# Designing a nanobody against a HicA family toxin

The target is a bacterial HicA family toxin from a type II toxin-antitoxin system.

Target sequence: MATLKIRDINKALLKKGFFSQESDHTFFYLFVNGQKTSIWTKYSHGEKEIGNPLIAQMASQTKLEKDQFMDLIRCPLSKEKYIDILKNNGHIK

Starting nanobody, numbered sequentially along the chain: QVQLQESGGGLVQAGGSLRLSCAASGRTSSLRGVGWFRQAPGKEREFVATVALRYDQIVYADFVKGRFTLSRDNAKNMVYLQMNSLKPEDTAVYYCGASTSTIPSINGKGYDYWGQGTQVTVSS

All structures and binding outcomes here are computed predictions, not measurements.

## 1. T50P and P104K

In the starting nanobody, our first template, T50 in CDR2 grazes target F19, and P104 in CDR3 grazes F19 and S20. Predicted affinity falls sharply, and no reliable pose emerges. Proline may distort the backbone, or lysine may sit badly beside an aromatic ring; the pair cannot be separated.

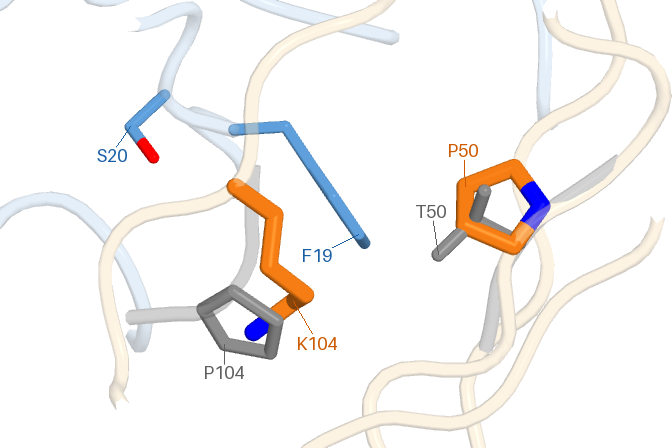
T50P and P104K laid onto the template's pose near F19 and S20, with old side chains gray, new ones orange and target residues blue. Dashes in these pictures mark polar contacts in a single prediction; the text follows the consensus of the predictions, so the two can differ.

## 2. T102A and I103D

In CDR3, T102 brushes target L14, while I103 packs against N10, S20 and F28 and hydrogen-bonds to S20 through its backbone. The pair is expected to hurt badly. The model cannot place this variant confidently, perhaps partly because burying aspartate against F28 is costly.

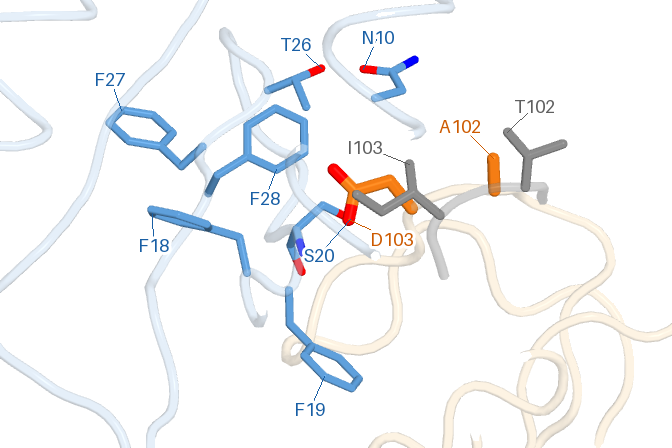
T102A and I103D laid onto the template's pose near target N10, S20 and F28.

## 3. A52F

A52 in CDR2 rests against target L14 and F19. With phenylalanine here, the modelled interaction gets much weaker. No dependable pose remains, suggesting that this hydrophobic spot has room for a methyl group but not a ring.

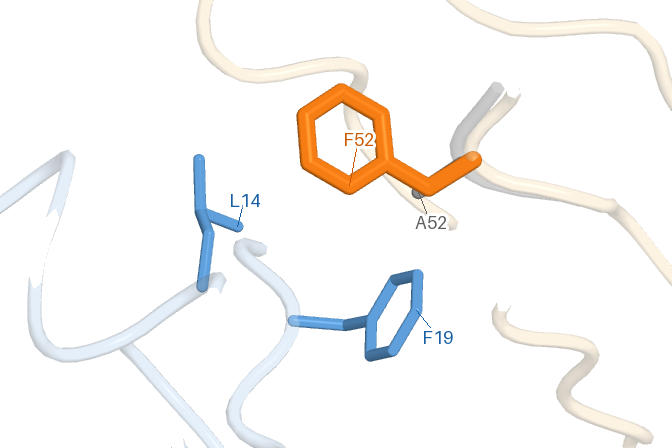
A52F beside target L14 and F19.

## 4. I103V and S105R

I103 lies against target N10, S20 and F28, and S105 skims S20, Q21 and E22. The result is a large predicted loss. Without a trustworthy pose, we cannot tell whether valine's shorter reach or arginine's bulk is responsible.

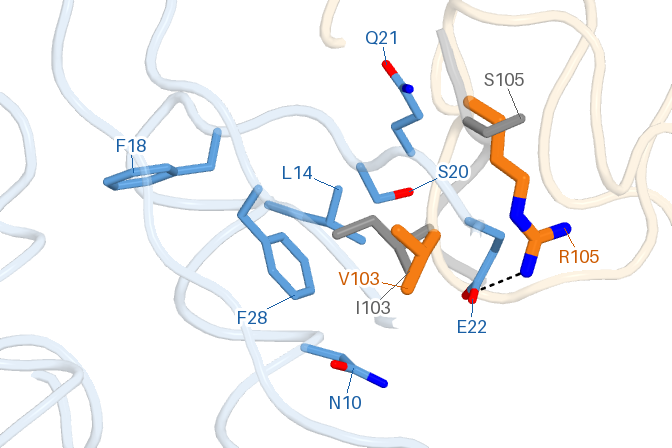
I103V and S105R near target N10, S20, Q21, E22 and F28.

## 5. S105N

S105, in light contact with target S20 through E22, now changes alone. By the model, the variant is far less likely to bind. Its placement is uncertain, and serine's faint contacts do not explain the loss, though the loop may need a small residue here.

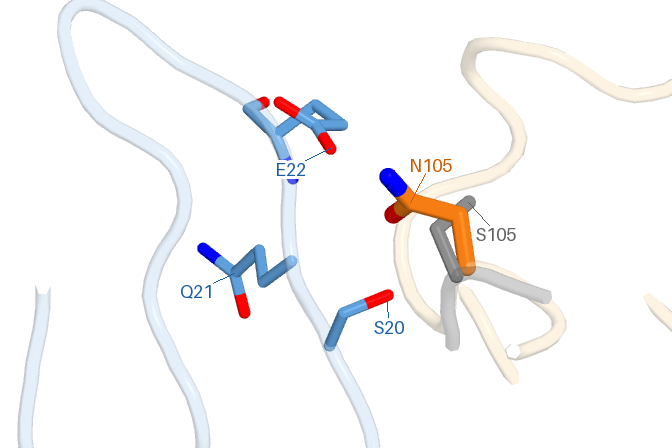
S105N beside target S20, Q21 and E22.

## 6. Q57N and P104V

Q57 in CDR2 hydrogen-bonds to the backbone of target L14 and packs against F19; P104 only grazes F19 and S20. Predicted affinity rises, and this variant becomes the template. N57 preserves glutamine's contacts, V104 packs against L14 and F19 and forms backbone hydrogen bonds with S20, and binder T50 settles against F19. Unlike proline, valine has a backbone NH to offer the target's strand, a plausible contribution, although neither substitution is isolated.

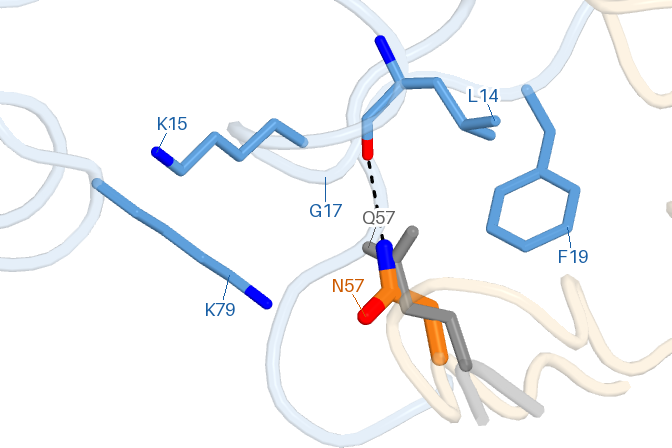
Q57N near target L14, K15 and F19.

## 7. N107F

N107 in CDR3 packs against target Q21 and hydrogen-bonds to the backbone of E22. The modelled interaction weakens. Phenylalanine keeps the Q21 contact but cannot make the hydrogen bond, and binder K109 leaves E22, although S105 gains a bond to the S20 backbone. A large hydrophobic ring probably suits this polar edge poorly.

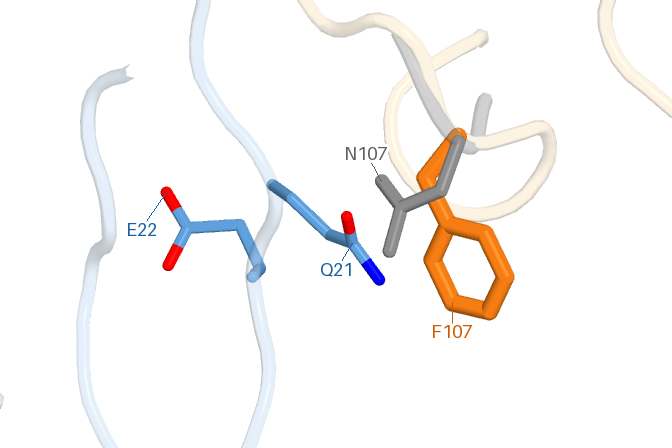
N107F beside target Q21 and E22.

## 8. V59Y and V104R

V59 in CDR2 sits on target F19 and F31, while V104 covers L14 and F19 and bonds to S20. Predicted affinity drops steeply. Y59 reaches target F18, and binder I103 and S105 add contacts around Q21 and E22. However, R104 loses L14 and the backbone-to-backbone bond with S20, binder A52 and N57 leave F19, and I106 leaves F31. The larger side chains seem to disrupt the central packing.

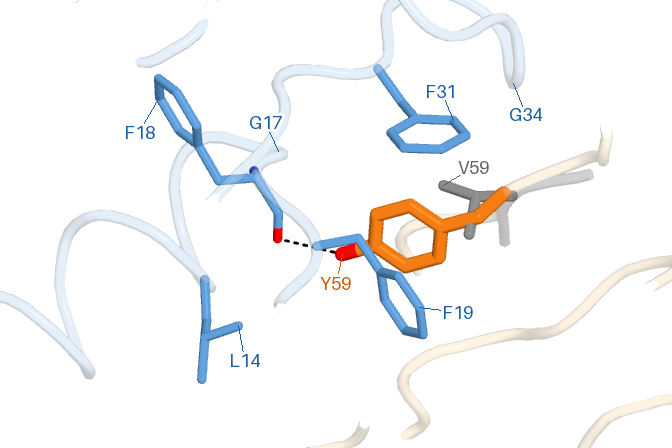
V59Y near target F18, F19 and F31.

## 9. R54E and N107S

R54 in CDR2 has no steady target contact, though it lay near target K11 in the starting design; N107 engages Q21 and E22. The pair brings a predicted gain and is carried into the template. E54 makes no steady contact either, S107 merely brushes S20 and Q21, and binder K109 leaves E22, while S105 bonds to the S20 backbone. These contacts do not clearly explain the gain; reversing the charge near target K11 may contribute.

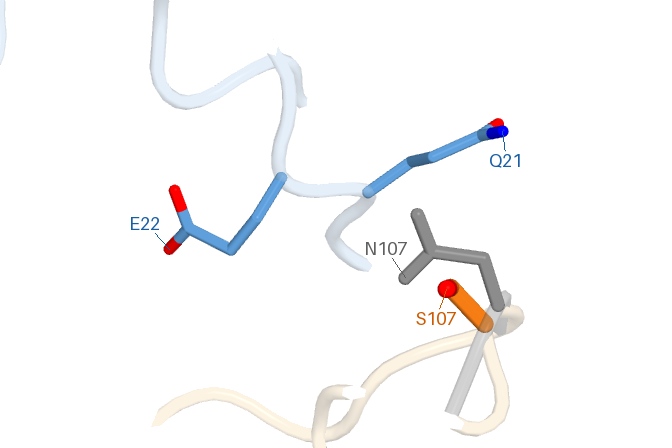
N107S beside target Q21 and E22.

## 10. V59A

V59 packs against the target's F19 and F31 rings. Trimming it is expected to help, and A59 joins the template. Alanine still touches both rings, and binder I106 adds packing against target Q21. The smaller side chain may give CDR3 room to settle.

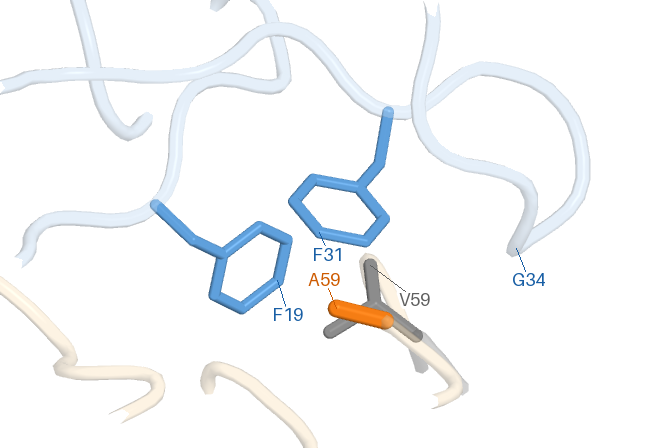
V59A beside target F19, F31 and G34.

## 11. T102I and I103R

T102 lightly touches target N10 and L14, and I103 packs against N10, S20 and F28. Predicted affinity is essentially unchanged, so the template stays. I102 packs against N10 and K11, while R103 keeps isoleucine's partners, reaches T26 and forms a salt bridge with E22. The cost of stripping water from the charged groups may offset the added contacts.

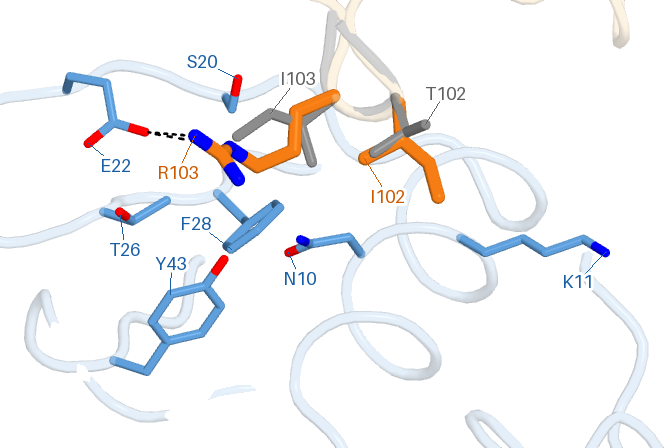
T102I and I103R among target N10, K11, E22, T26 and F28.

## 12. I58V and A59M

I58 in CDR2 skims target F19, F31 and G34, and A59 packs against both rings. The modelled interaction becomes far weaker. V58 brushes only G34, and although M59 keeps both ring contacts, binder I106 loses F19. Methionine may crowd the CDR3 loop, but I58V could share the blame.

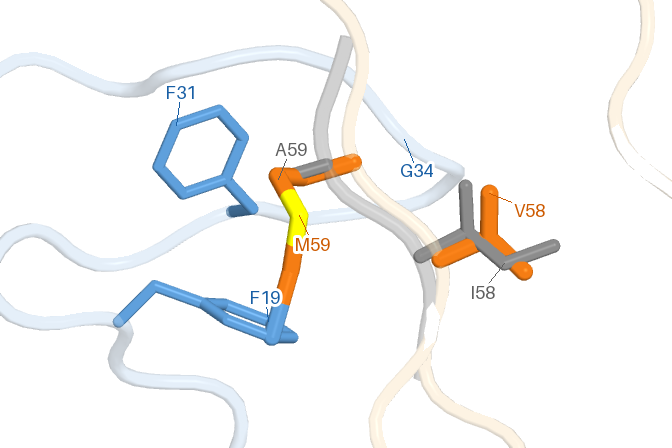
I58V and A59M near target F19, F31 and G34.

## 13. I103T

I103 rests on target N10, S20 and F28. Threonine leaves predicted binding about level and is not kept. It retains that packing and hydrogen-bonds to S20, which may compensate for its smaller hydrophobic surface.

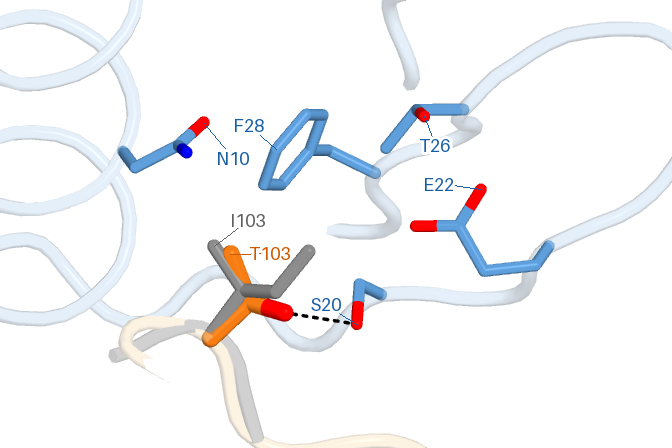
I103T near target N10, S20 and F28.

## 14. Y55F and V104P

Y55 in CDR2 lies against target L14 and K15; V104 packs against L14 and F19 and makes backbone bonds with S20. This variant is less likely to bind, by the model. Both new residues keep the packing, but P104 retains only part of the bonding to S20, consistent with proline's missing NH.

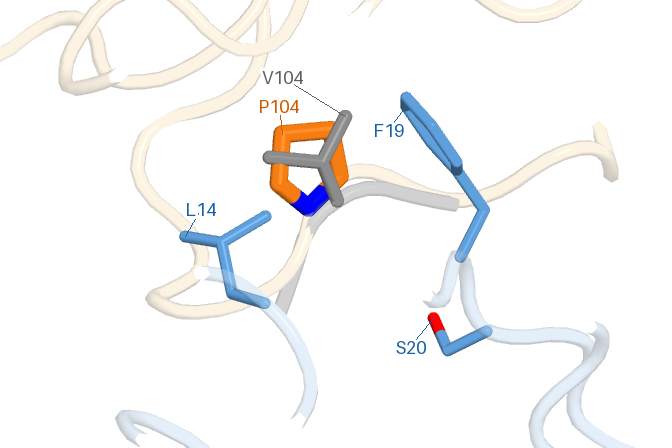
V104P beside target L14, F19 and S20.

## 15. Y55F

Y55, on target L14 and K15, now loses its hydroxyl with no other change. The modelled interaction holds steady, and the template keeps tyrosine. F55 packs against the same residues, so the hydroxyl appears dispensable, which points to V104P as the cause of the previous loss.

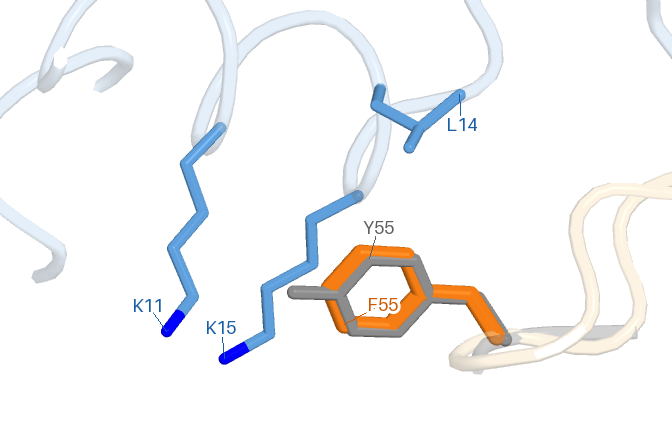
Y55F near target K11, L14 and K15.

## 16. T102V

T102 makes only glancing contact with target N10 and L14. There is no appreciable predicted gain or loss, and the template stands. Valine has a similar shape and touches the same residues just as lightly, suggesting that threonine's hydroxyl matters little.

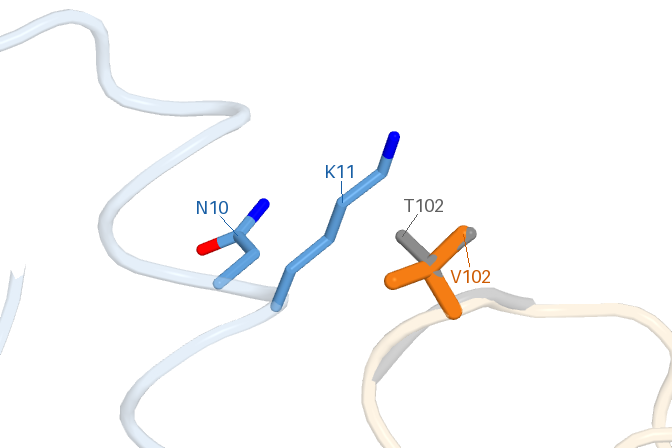
T102V near target N10 and K11.

## 17. A59I

A59 sits against target F19 and F31. With isoleucine, predicted affinity falls. I59 keeps both contacts and adds G34, but binder I106 loses F19, as it did with methionine here. Bulk at this position seems to come at the expense of CDR3 packing.

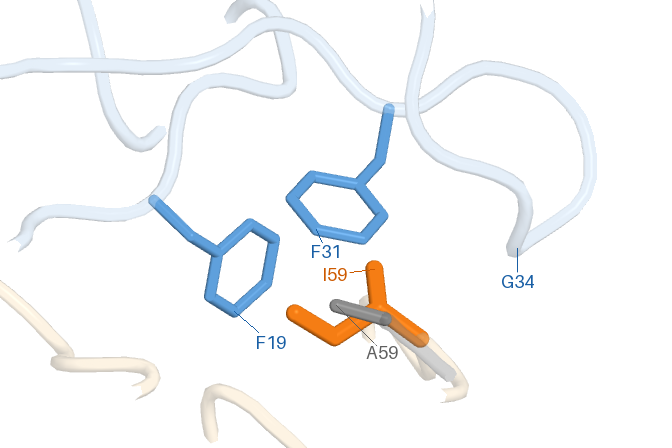
A59I beside target F19, F31 and G34.

## 18. Y55L and V104A

Y55 covers target L14 and K15, and V104 packs against L14 and F19 while bonding to S20. Together the substitutions are expected to hurt. L55 keeps its partners and A104 keeps the backbone bonds, but A104 no longer reaches L14. Binder A52 also loses L14 and F19, and I103 loses F28. Backbone bonding is apparently not enough when packing loosens, though either substitution could be responsible.

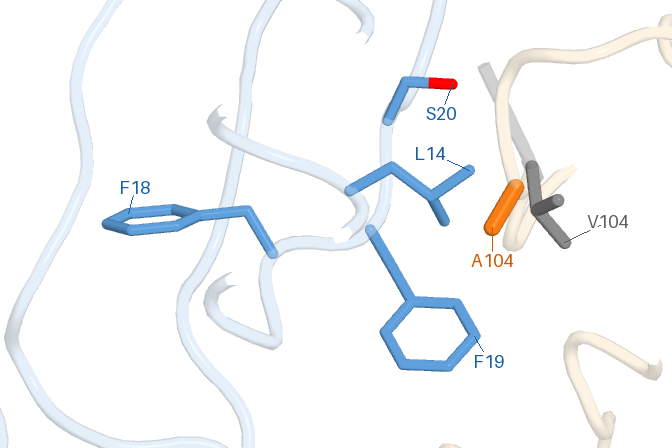
V104A near target L14, F19 and S20.

## 19. N57F

N57 hydrogen-bonds to the backbone of target L14 and packs against F19. Predicted affinity stays about the same, and asparagine is retained. F57 spreads across K15, G17, F19 and K79 but gives up the hydrogen bond, and binder A52 loses L14. The added packing probably just balances those losses.

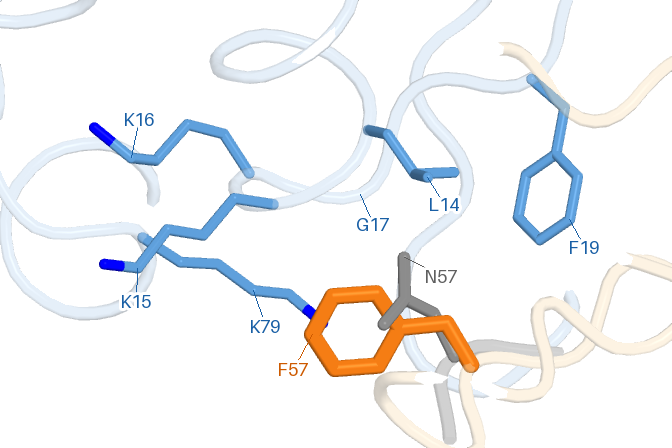
N57F among target L14, K15, G17, F19 and K79.

## The best design and what the target wants

The best design is variant 10, carrying R54E, Q57N, V59A, P104V and N107S. Its interface is confidently modelled, and its predicted binding is far stronger than the starting nanobody's.

Final sequence: QVQLQESGGGLVQAGGSLRLSCAASGRTSSLRGVGWFRQAPGKEREFVATVALEYDNIAYADFVKGRFTLSRDNAKNMVYLQMNSLKPEDTAVYYCGASTSTIVSISGKGYDYWGQGTQVTVSS

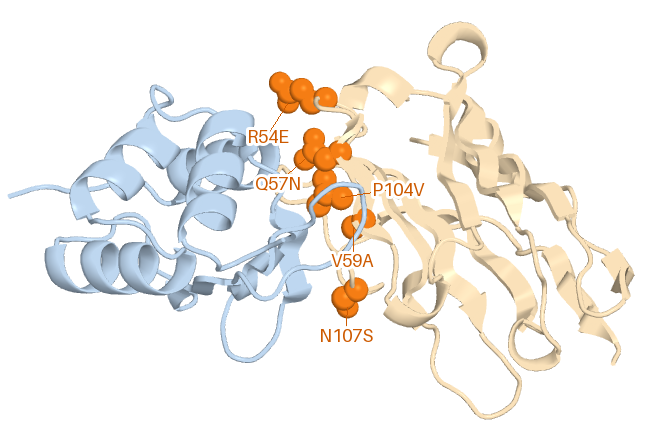
The final complex, with the target pale blue, the binder pale orange and side chains that differ from the start as orange spheres.

The predictions favor close, uncrowded packing on target L14, F19 and F31. Binder T50, A52, N57, A59, V104 and I106 surround F19, with Y55 covering L14 and K15. Alanine suits 52 and 59, either tyrosine or phenylalanine serves at 55, and 104 does best with valine, which offers both a compact hydrophobic side chain and a backbone NH.

Hydrogen bonds to the target's backbone complete the modelled interface: binder 104 through 106 bond to S20, N57 to L14, and framework Y60 to G34. Serine is favored at 105. Glutamate at 54 and serine at 107 are supported only as a pair, while 57, 102 and 103 accept some alternatives without a predicted gain.

The predictions argue against bulk at 52 or 59, proline at 104, asparagine at 105 and phenylalanine at 107. Charged residues at 104 and aspartate at 103 also warrant caution, though they appear only in paired substitutions. Above all, avoid adding contacts that displace neighbors from the target's hydrophobic patch.